A lone arginine stands out among the residues that line this site on the antibiotic biosynthesis monooxygenase from Pseudomonas. It sits on a loop, and the rest of the site mixes hydrophobic and polar side chains from helices, loops and a strand. The binder is a helical minibinder of 64 residues. All structures and binding changes here are computed from predicted interfaces, not measured.

Target sequence: MPQSSAVSHLVFARARKGQSEKLGARLLALIEPSRNASGCLSFALVNAPQDPDLWLISGSWASEDEMNNWLDAPHVQIFSEIVQTCMVSSLDFQTFATEQEAQAKALQMLRTI

Starting binder: MSVEERFEEIEMEVLGFDSEEEEREFAEENRSKLEELYEEIKESGDKKLLFDYLSFLAELRAQL

Folding the sequences together gives this model.
């Protein structure tokens, strides 16, 4: 059985003091280009309900190759920008073989676990 | 030598620090070196290495 498996990722970005609104606005610019990219199954930006400084990007892709193509796109430079301009105090990118694993990690990090 | 080895050397230096002030001083004193390594990692095309380095930079600069 051929096996191009879907993959999921999470990006956790924690804003520095006073930077959360600016960070969210910058990350929002990723949404439409990413949702329109080949292979994108879902792509969303969430601000943690109980932690206004924590932002989560979740994405799911039809294949690892398509996620890697997205990582090569120019708009992904936003991640370098938010670090280099000191908008964030942490940035963490994690990949998962299944959406269930990604969802479990997201719930843990958003305080619900 | 390689970008991976240079990143590891920097991580080992920072790991040896006992205080946030030492980390801040390192980040300020080595700003050009850290920026040069970022560009070389970006040009390497290794996405996992790039995000590992960005994570490191974000936490290091959180001391500033």
């Amino acid at each position: 059985m051929p096996q191009s498996s879907a993959v999921s990722h999470l990006v956790f970005a924690r804003a520095r003091k006073g930077q959360s609104e600016k960070l969210g606005a910058r990350l929002l610019a990723l949404i439409e280009p990413s949702r329109n990219a080949s292979g994108c199954l879902s792509f969303a930006l969430v601000n943690a309900p109980q932690d206004p400084d924590l932002w989560l990007i979740s994405g799911s892709w039809a294949s690892e190759d398509e996620m890697n193509n997205w990582l090569d796109a120019p708009h992904v430079q936003i991640f370098s920008e938010i670090v280099q301009t000191c908008m964030v105090s942490s940035l963490d990118f994690q990949t998962f073989a299944t959406e269930q694993e990604a969802q479990a990690k997201a719930l843990q990090m958003l305080r619900t676990i | 030598m390689s970008v991976e080895e240079r990143f590891e050397e920097i991580e080992m230096e920072v790991l040896g620090f006992d205080s946030e002030e030492e980390e801040r001083e390192f980040a300020e004193e080595n700003r050009s070196k850290l920026e040069e390594l970022y560009e070389e990692i970006k040009e390497s095309g290794d996405k996992k290495l790039l995000f590992d380095y960005l994570s490191f930079l974000a936490e290091l600069r959180a001391q500033l």

At the start, the binder's third helix lies across target Leu71, Phe79, Val83, Leu91 and Phe93 and reaches that arginine, Arg16. Each trial makes one change to the parent sequence, meaning the best binder so far, and is compared with it.

## Trial 1: Arg61

Is binding to the target preserved when Arg61 changes to Tyr?

Prediction: Preserved and greatly improved. On the third helix, Tyr61 gives up arginine's hydrogen bond to target Gln84, keeps the backbone bond to Arg16, and settles against Val83 and Cys86. Its ring probably suits this nonpolar patch. Binder Arg31 and Leu64 also gain hydrogen bonds to the target. The change is carried forward.

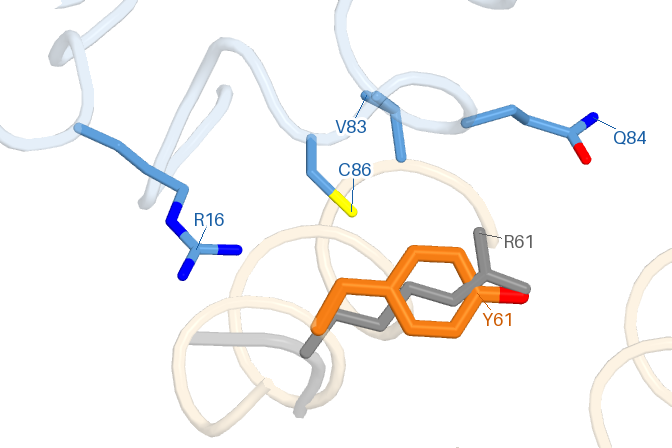
Arg61 (gray) to Tyr (orange), with target Arg16, Val83, Gln84 and Cys86 in blue. Here and below, any dashes link polar atoms that lie close in one sampled model; the discussion ignores those that don't recur across predictions.

## Trial 2: Asp18

Is the Asp18 to Glu variant likely to gain or lose affinity?

Prediction: Likely neither; affinity probably holds. Neither acid makes a lasting target contact from this binder loop. The parent sequence stays.

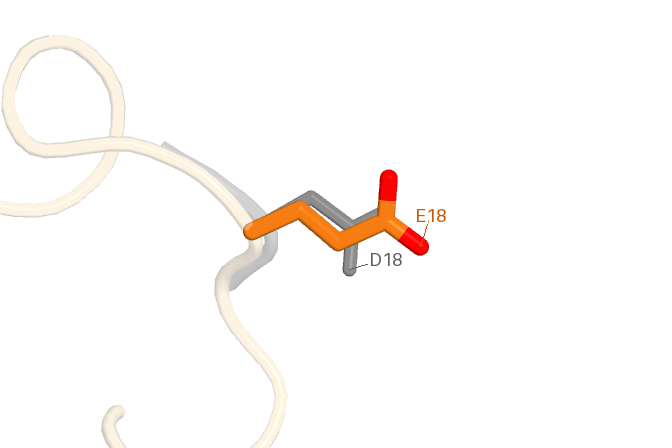
Asp18 to Glu, with no target residue near enough to draw.

## Trial 3: Glu59

Does Glu59 to Asp favour or disfavour binding?

Prediction: It does neither. Glu59, on the third helix, only grazes target Ser89, and Asp brushes Ser89 and Ser90, so little seems to depend on its length. Glu59 stays.

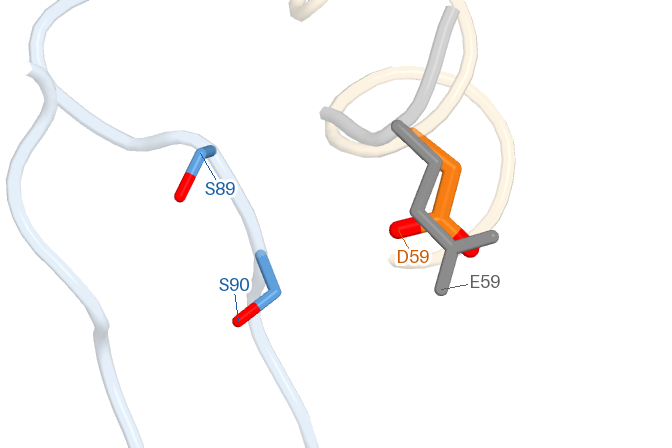
Glu59 to Asp, beside target Ser89 and Ser90.

## Trial 4: Ala58

How does Ala58 to Glu affect complex formation?

Prediction: Complex formation is predicted to be strongly disfavoured. Ala58, on the third helix, nestles against target Val83 and Ser90, whereas the Glu variant cannot be placed reliably on the target. The larger side chain probably lacks room. Ala58 stays.

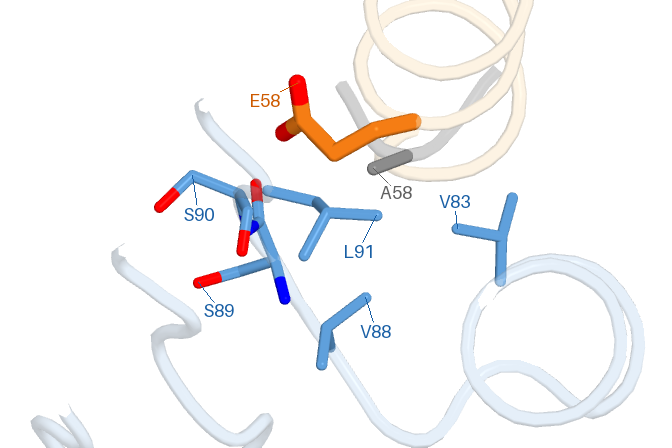
Ala58 to Glu, with target Val83, Ser90 and Leu91.

## Trial 5: Leu54

Is binding preserved in the Leu54 to Ile variant?

Prediction: No, it is sharply reduced. From the third helix, Leu54 fits against target Phe79, Ser80, Val83 and Leu91. Ile only skims this patch, and binder Tyr61 loses target Cys86, although binder Leu64 picks it up. Both side chains are hydrophobic, so shape is the likely cause: isoleucine branches closer to the backbone. Leu54 stays.

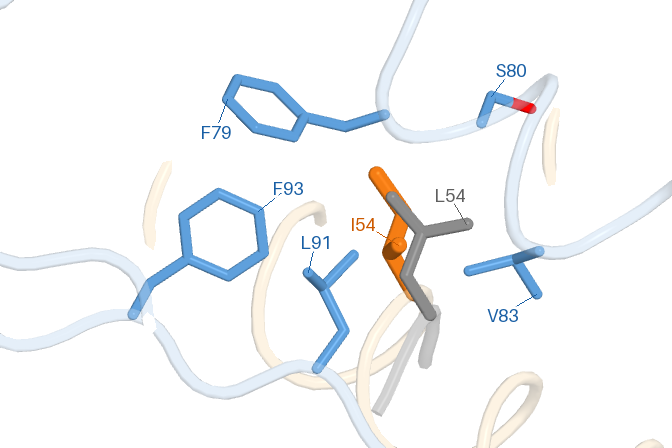
Leu54 to Ile, among target Phe79, Ser80, Val83, Leu91 and Phe93.

## Trial 6: Arg31

Is the Arg31 to Glu variant likely to gain or lose affinity?

Prediction: Likely to lose affinity. Arg31, on the second helix, hydrogen bonds to the backbone of target Gln84. Glu, which is shorter and cannot donate that bond, makes no lasting contact, and binder Tyr61 loses target Cys86. The change is dropped.

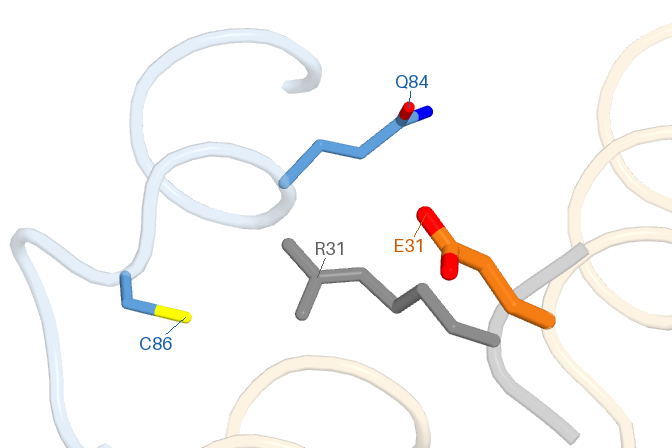
Arg31 to Glu, with target Gln84 and Cys86.

## Trial 7: Arg31

Does Arg31 to Gln favour or disfavour binding?

Prediction: It disfavours binding. Gln is neutral and can donate hydrogen bonds, yet the link to target Gln84 again disappears, as does the contact between binder Tyr61 and target Cys86. This suggests that arginine's reach or positive charge matters. Arg31 stays.

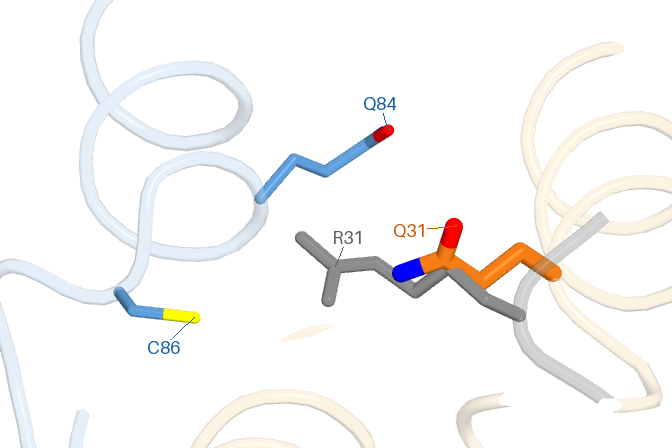
Arg31 to Gln, with target Gln84 and Cys86.

## Trial 8: Tyr38

What does Tyr38 to Leu do to complex formation?

Prediction: Complex formation is predicted to be favoured. Tyr38, on the second helix, hydrogen bonds to target Gln77 and Ser80, while Leu rests against Gln84. Binder Lys42 takes over those bonds, and binder Glu35 also meets target Gln84. The smaller side chain may let its neighbours engage. The change is carried forward.

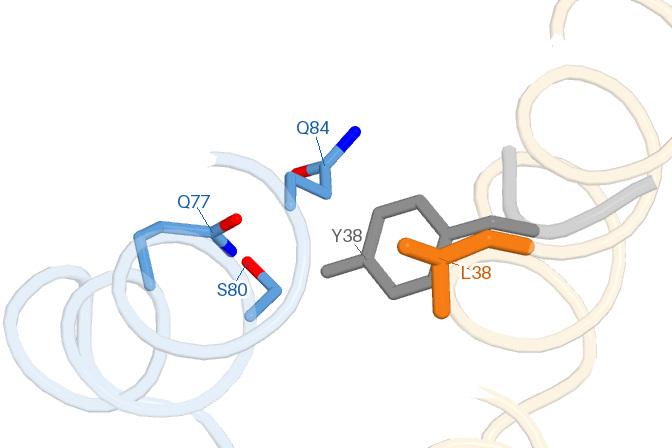
Tyr38 to Leu, near target Gln77, Ser80 and Gln84.

## Trial 9: Phe51

Is binding preserved in the Phe51 to Leu variant?

Prediction: Yes, essentially preserved. Phe51, on the third helix, touches target Leu71, Phe79, Leu91 and Phe93. Leu keeps only Leu71 and Phe93, and binder Leu54 also loses target Phe79 and Leu91. The ring appears dispensable, but with no gain the parent sequence stays.

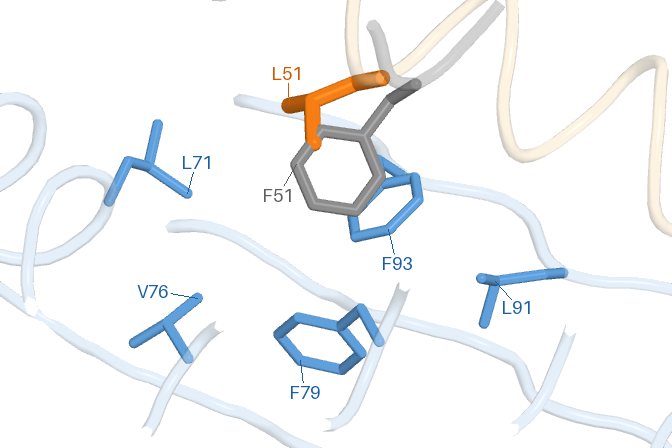
Phe51 to Leu, among target Leu71, Phe79, Leu91 and Phe93.

## Trial 10: Phe51

Is the Phe51 to Gln variant likely to gain or lose affinity?

Prediction: Likely to gain affinity. Gln keeps the same target partners as Leu did, Leu71 and Phe93, so its own contacts do not explain the gain. Shifts nearby may contribute: binder Lys47 bonds to the backbone of target Leu71, binder Leu50 meets that same residue, and binder Leu54 trades target Leu91 for Phe93. The change is carried forward.

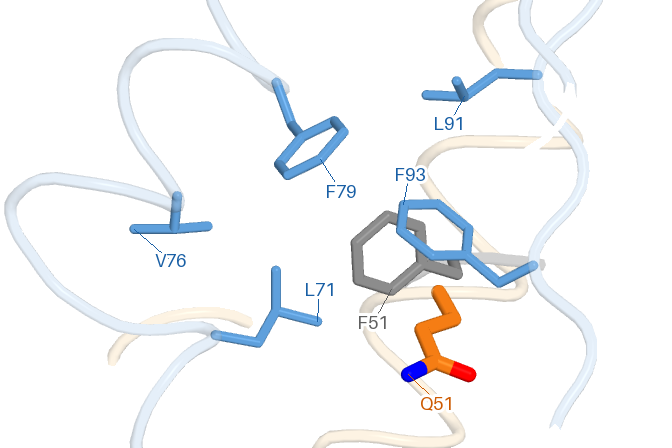
Phe51 to Gln, among target Leu71, Phe79, Leu91 and Phe93.

## Trial 11: Lys42

Does Lys42 to Leu favour or disfavour binding?

Prediction: It does neither. Both side chains lean on target Val76 from the second helix. Lysine's hydrogen bond to target Ser80 goes, as do binder Glu35's bond to target Gln84 and binder Leu54's contact with Ser80, apparently at little net cost. Lys42 stays.

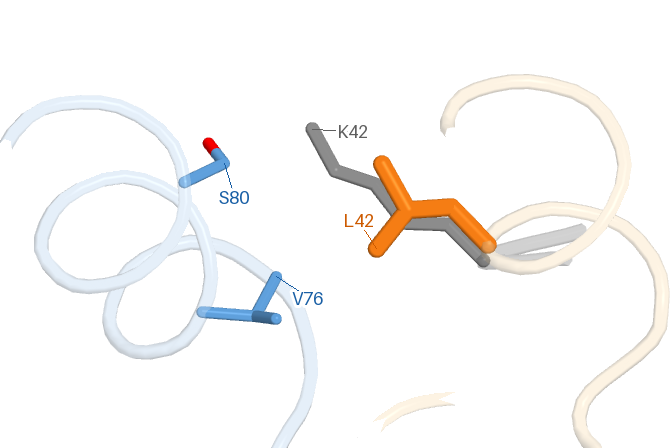
Lys42 to Leu, beside target Val76 and Ser80.

## Trial 12: Ala58

How does Ala58 to Phe affect complex formation?

Prediction: It is expected to be strongly disfavoured. Ala58 now lies against Ser90 and Leu91 of the target strand, and Phe leaves no dependable model of the complex. An uncharged ring fares much like Glu, which points to bulk as the problem. The change is dropped.

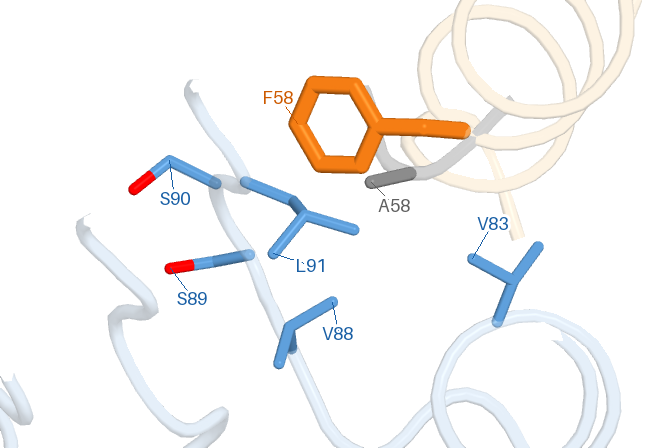
Ala58 to Phe, with target Val83, Ser90 and Leu91.

## Trial 13: Tyr61

Is binding preserved in the Tyr61 to Pro variant?

Prediction: No, it is reduced. Pro loses the ring's contacts with target Val83, Gln84 and Cys86 and only grazes Arg16, which bonds instead to the backbone of binder Ala58 and Leu60. Binder Arg31 and Glu35 also let go of target Gln84. Proline lacks a backbone NH and may distort the helix as well. Tyr61 stays.

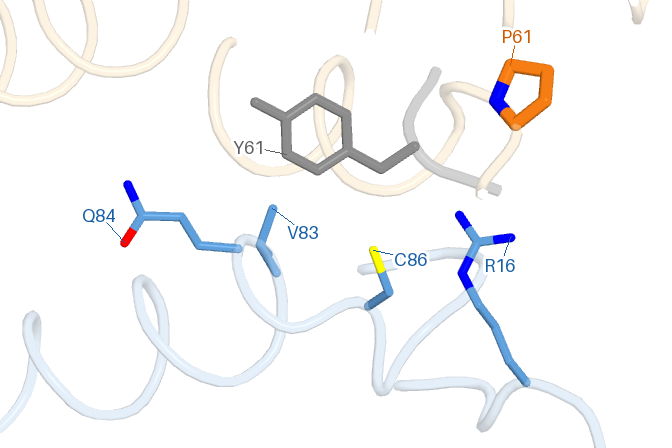
Tyr61 to Pro, with target Arg16, Val83, Gln84 and Cys86.

## Trial 14: Lys47

Is the Lys47 to Tyr variant likely to gain or lose affinity?

Prediction: Likely to lose affinity. Lys47, on the third helix, forms a salt bridge with target Asp72 and bonds to the backbone of Leu71. Tyr still touches target Asn68 and Leu71 and hydrogen bonds to Asp72, but this probably cannot replace the charge pair and backbone bond. Binder Leu54 also loses target Ser80. Lys47 stays.

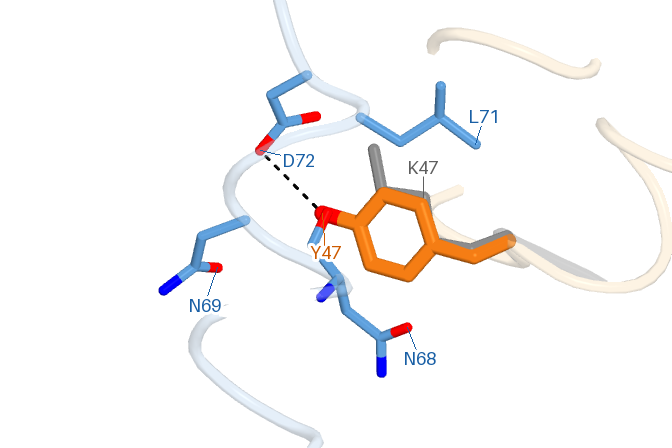
Lys47 to Tyr, near target Asn68, Leu71 and Asp72.

## Trial 15: Leu64

Does Leu64 to Ile favour or disfavour binding?

Prediction: It does neither. The binder's terminal residue bonds to target Arg16 through its backbone, which Ile offers equally well. The parent sequence stays.

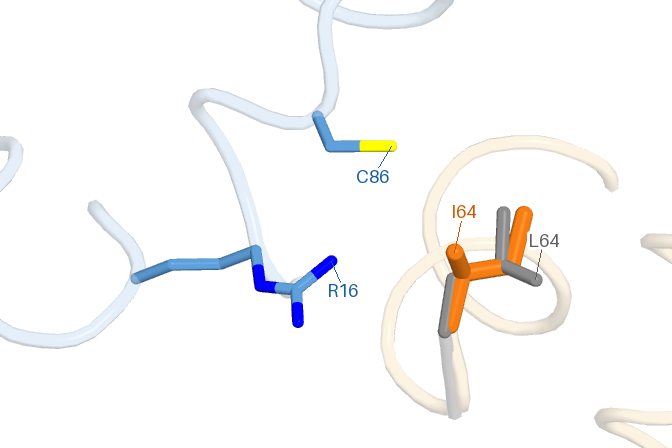
Leu64 to Ile, with target Arg16 and Cys86.

## Trial 16: Ala58

What does Ala58 to His do to complex formation?

Prediction: Complex formation is predicted to be strongly disfavoured. Alanine's fit against target Ser90 and Leu91 gives way to an uncertain binding arrangement. Crowding is the likeliest explanation shared by Glu, Phe and His. Ala58 stays.

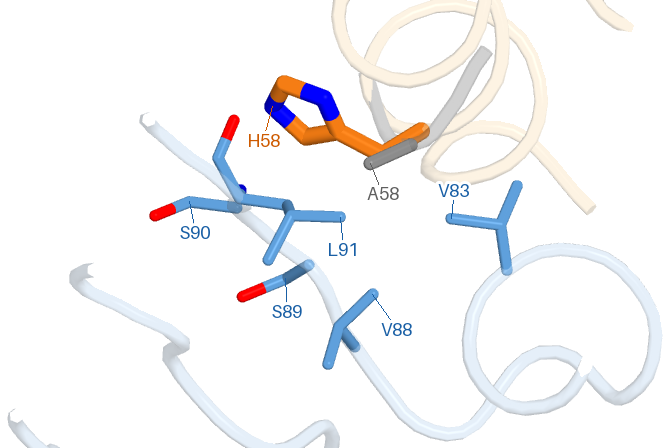
Ala58 to His, with target Val83, Ser90 and Leu91.

## What the target wants

The best design combines Arg61 to Tyr, Tyr38 to Leu and Phe51 to Gln. It is predicted to bind far better than the starting binder, with a confidently modelled interface.

Final binder: MSVEERFEEIEMEVLGFDSEEEEREFAEENRSKLEELLEEIKESGDKKLLQDYLSFLAELYAQL

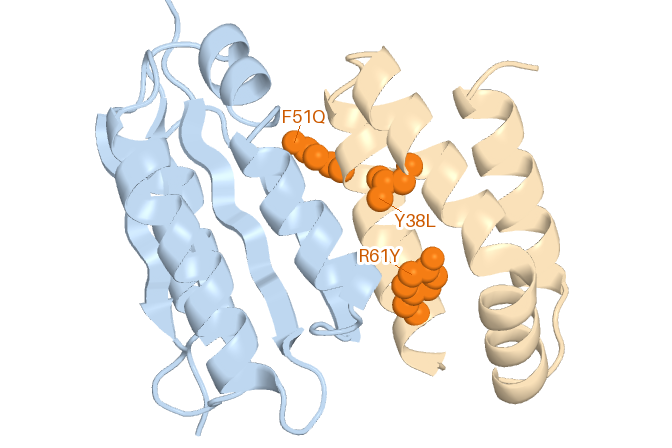
The final complex, with the target pale blue, the binder pale orange and the changed side chains as orange spheres.

The predictions favour a third helix that fits closely against the target's hydrophobic patch and strand. Binder position 58 needs a small side chain such as alanine, and position 54 needs leucine's shape against target Phe79 and Val83. Tyrosine at position 61 covers target Val83, Gln84 and Cys86 while the backbone engages Arg16. Long, positive side chains are preferred at the flanks, with Lys47 pairing with target Asp72 and Arg31 reaching the backbone of target Gln84.

Aromatic rings do not help everywhere: the modelled interface prefers leucine at binder position 38 and glutamine at 51, and positions 18, 42, 59 and 64 tolerate the changes tried. For predicted binding, avoid above all bulk at 58 and isoleucine at 54, followed by proline at 61 and the loss of the basic side chain at 31 or 47.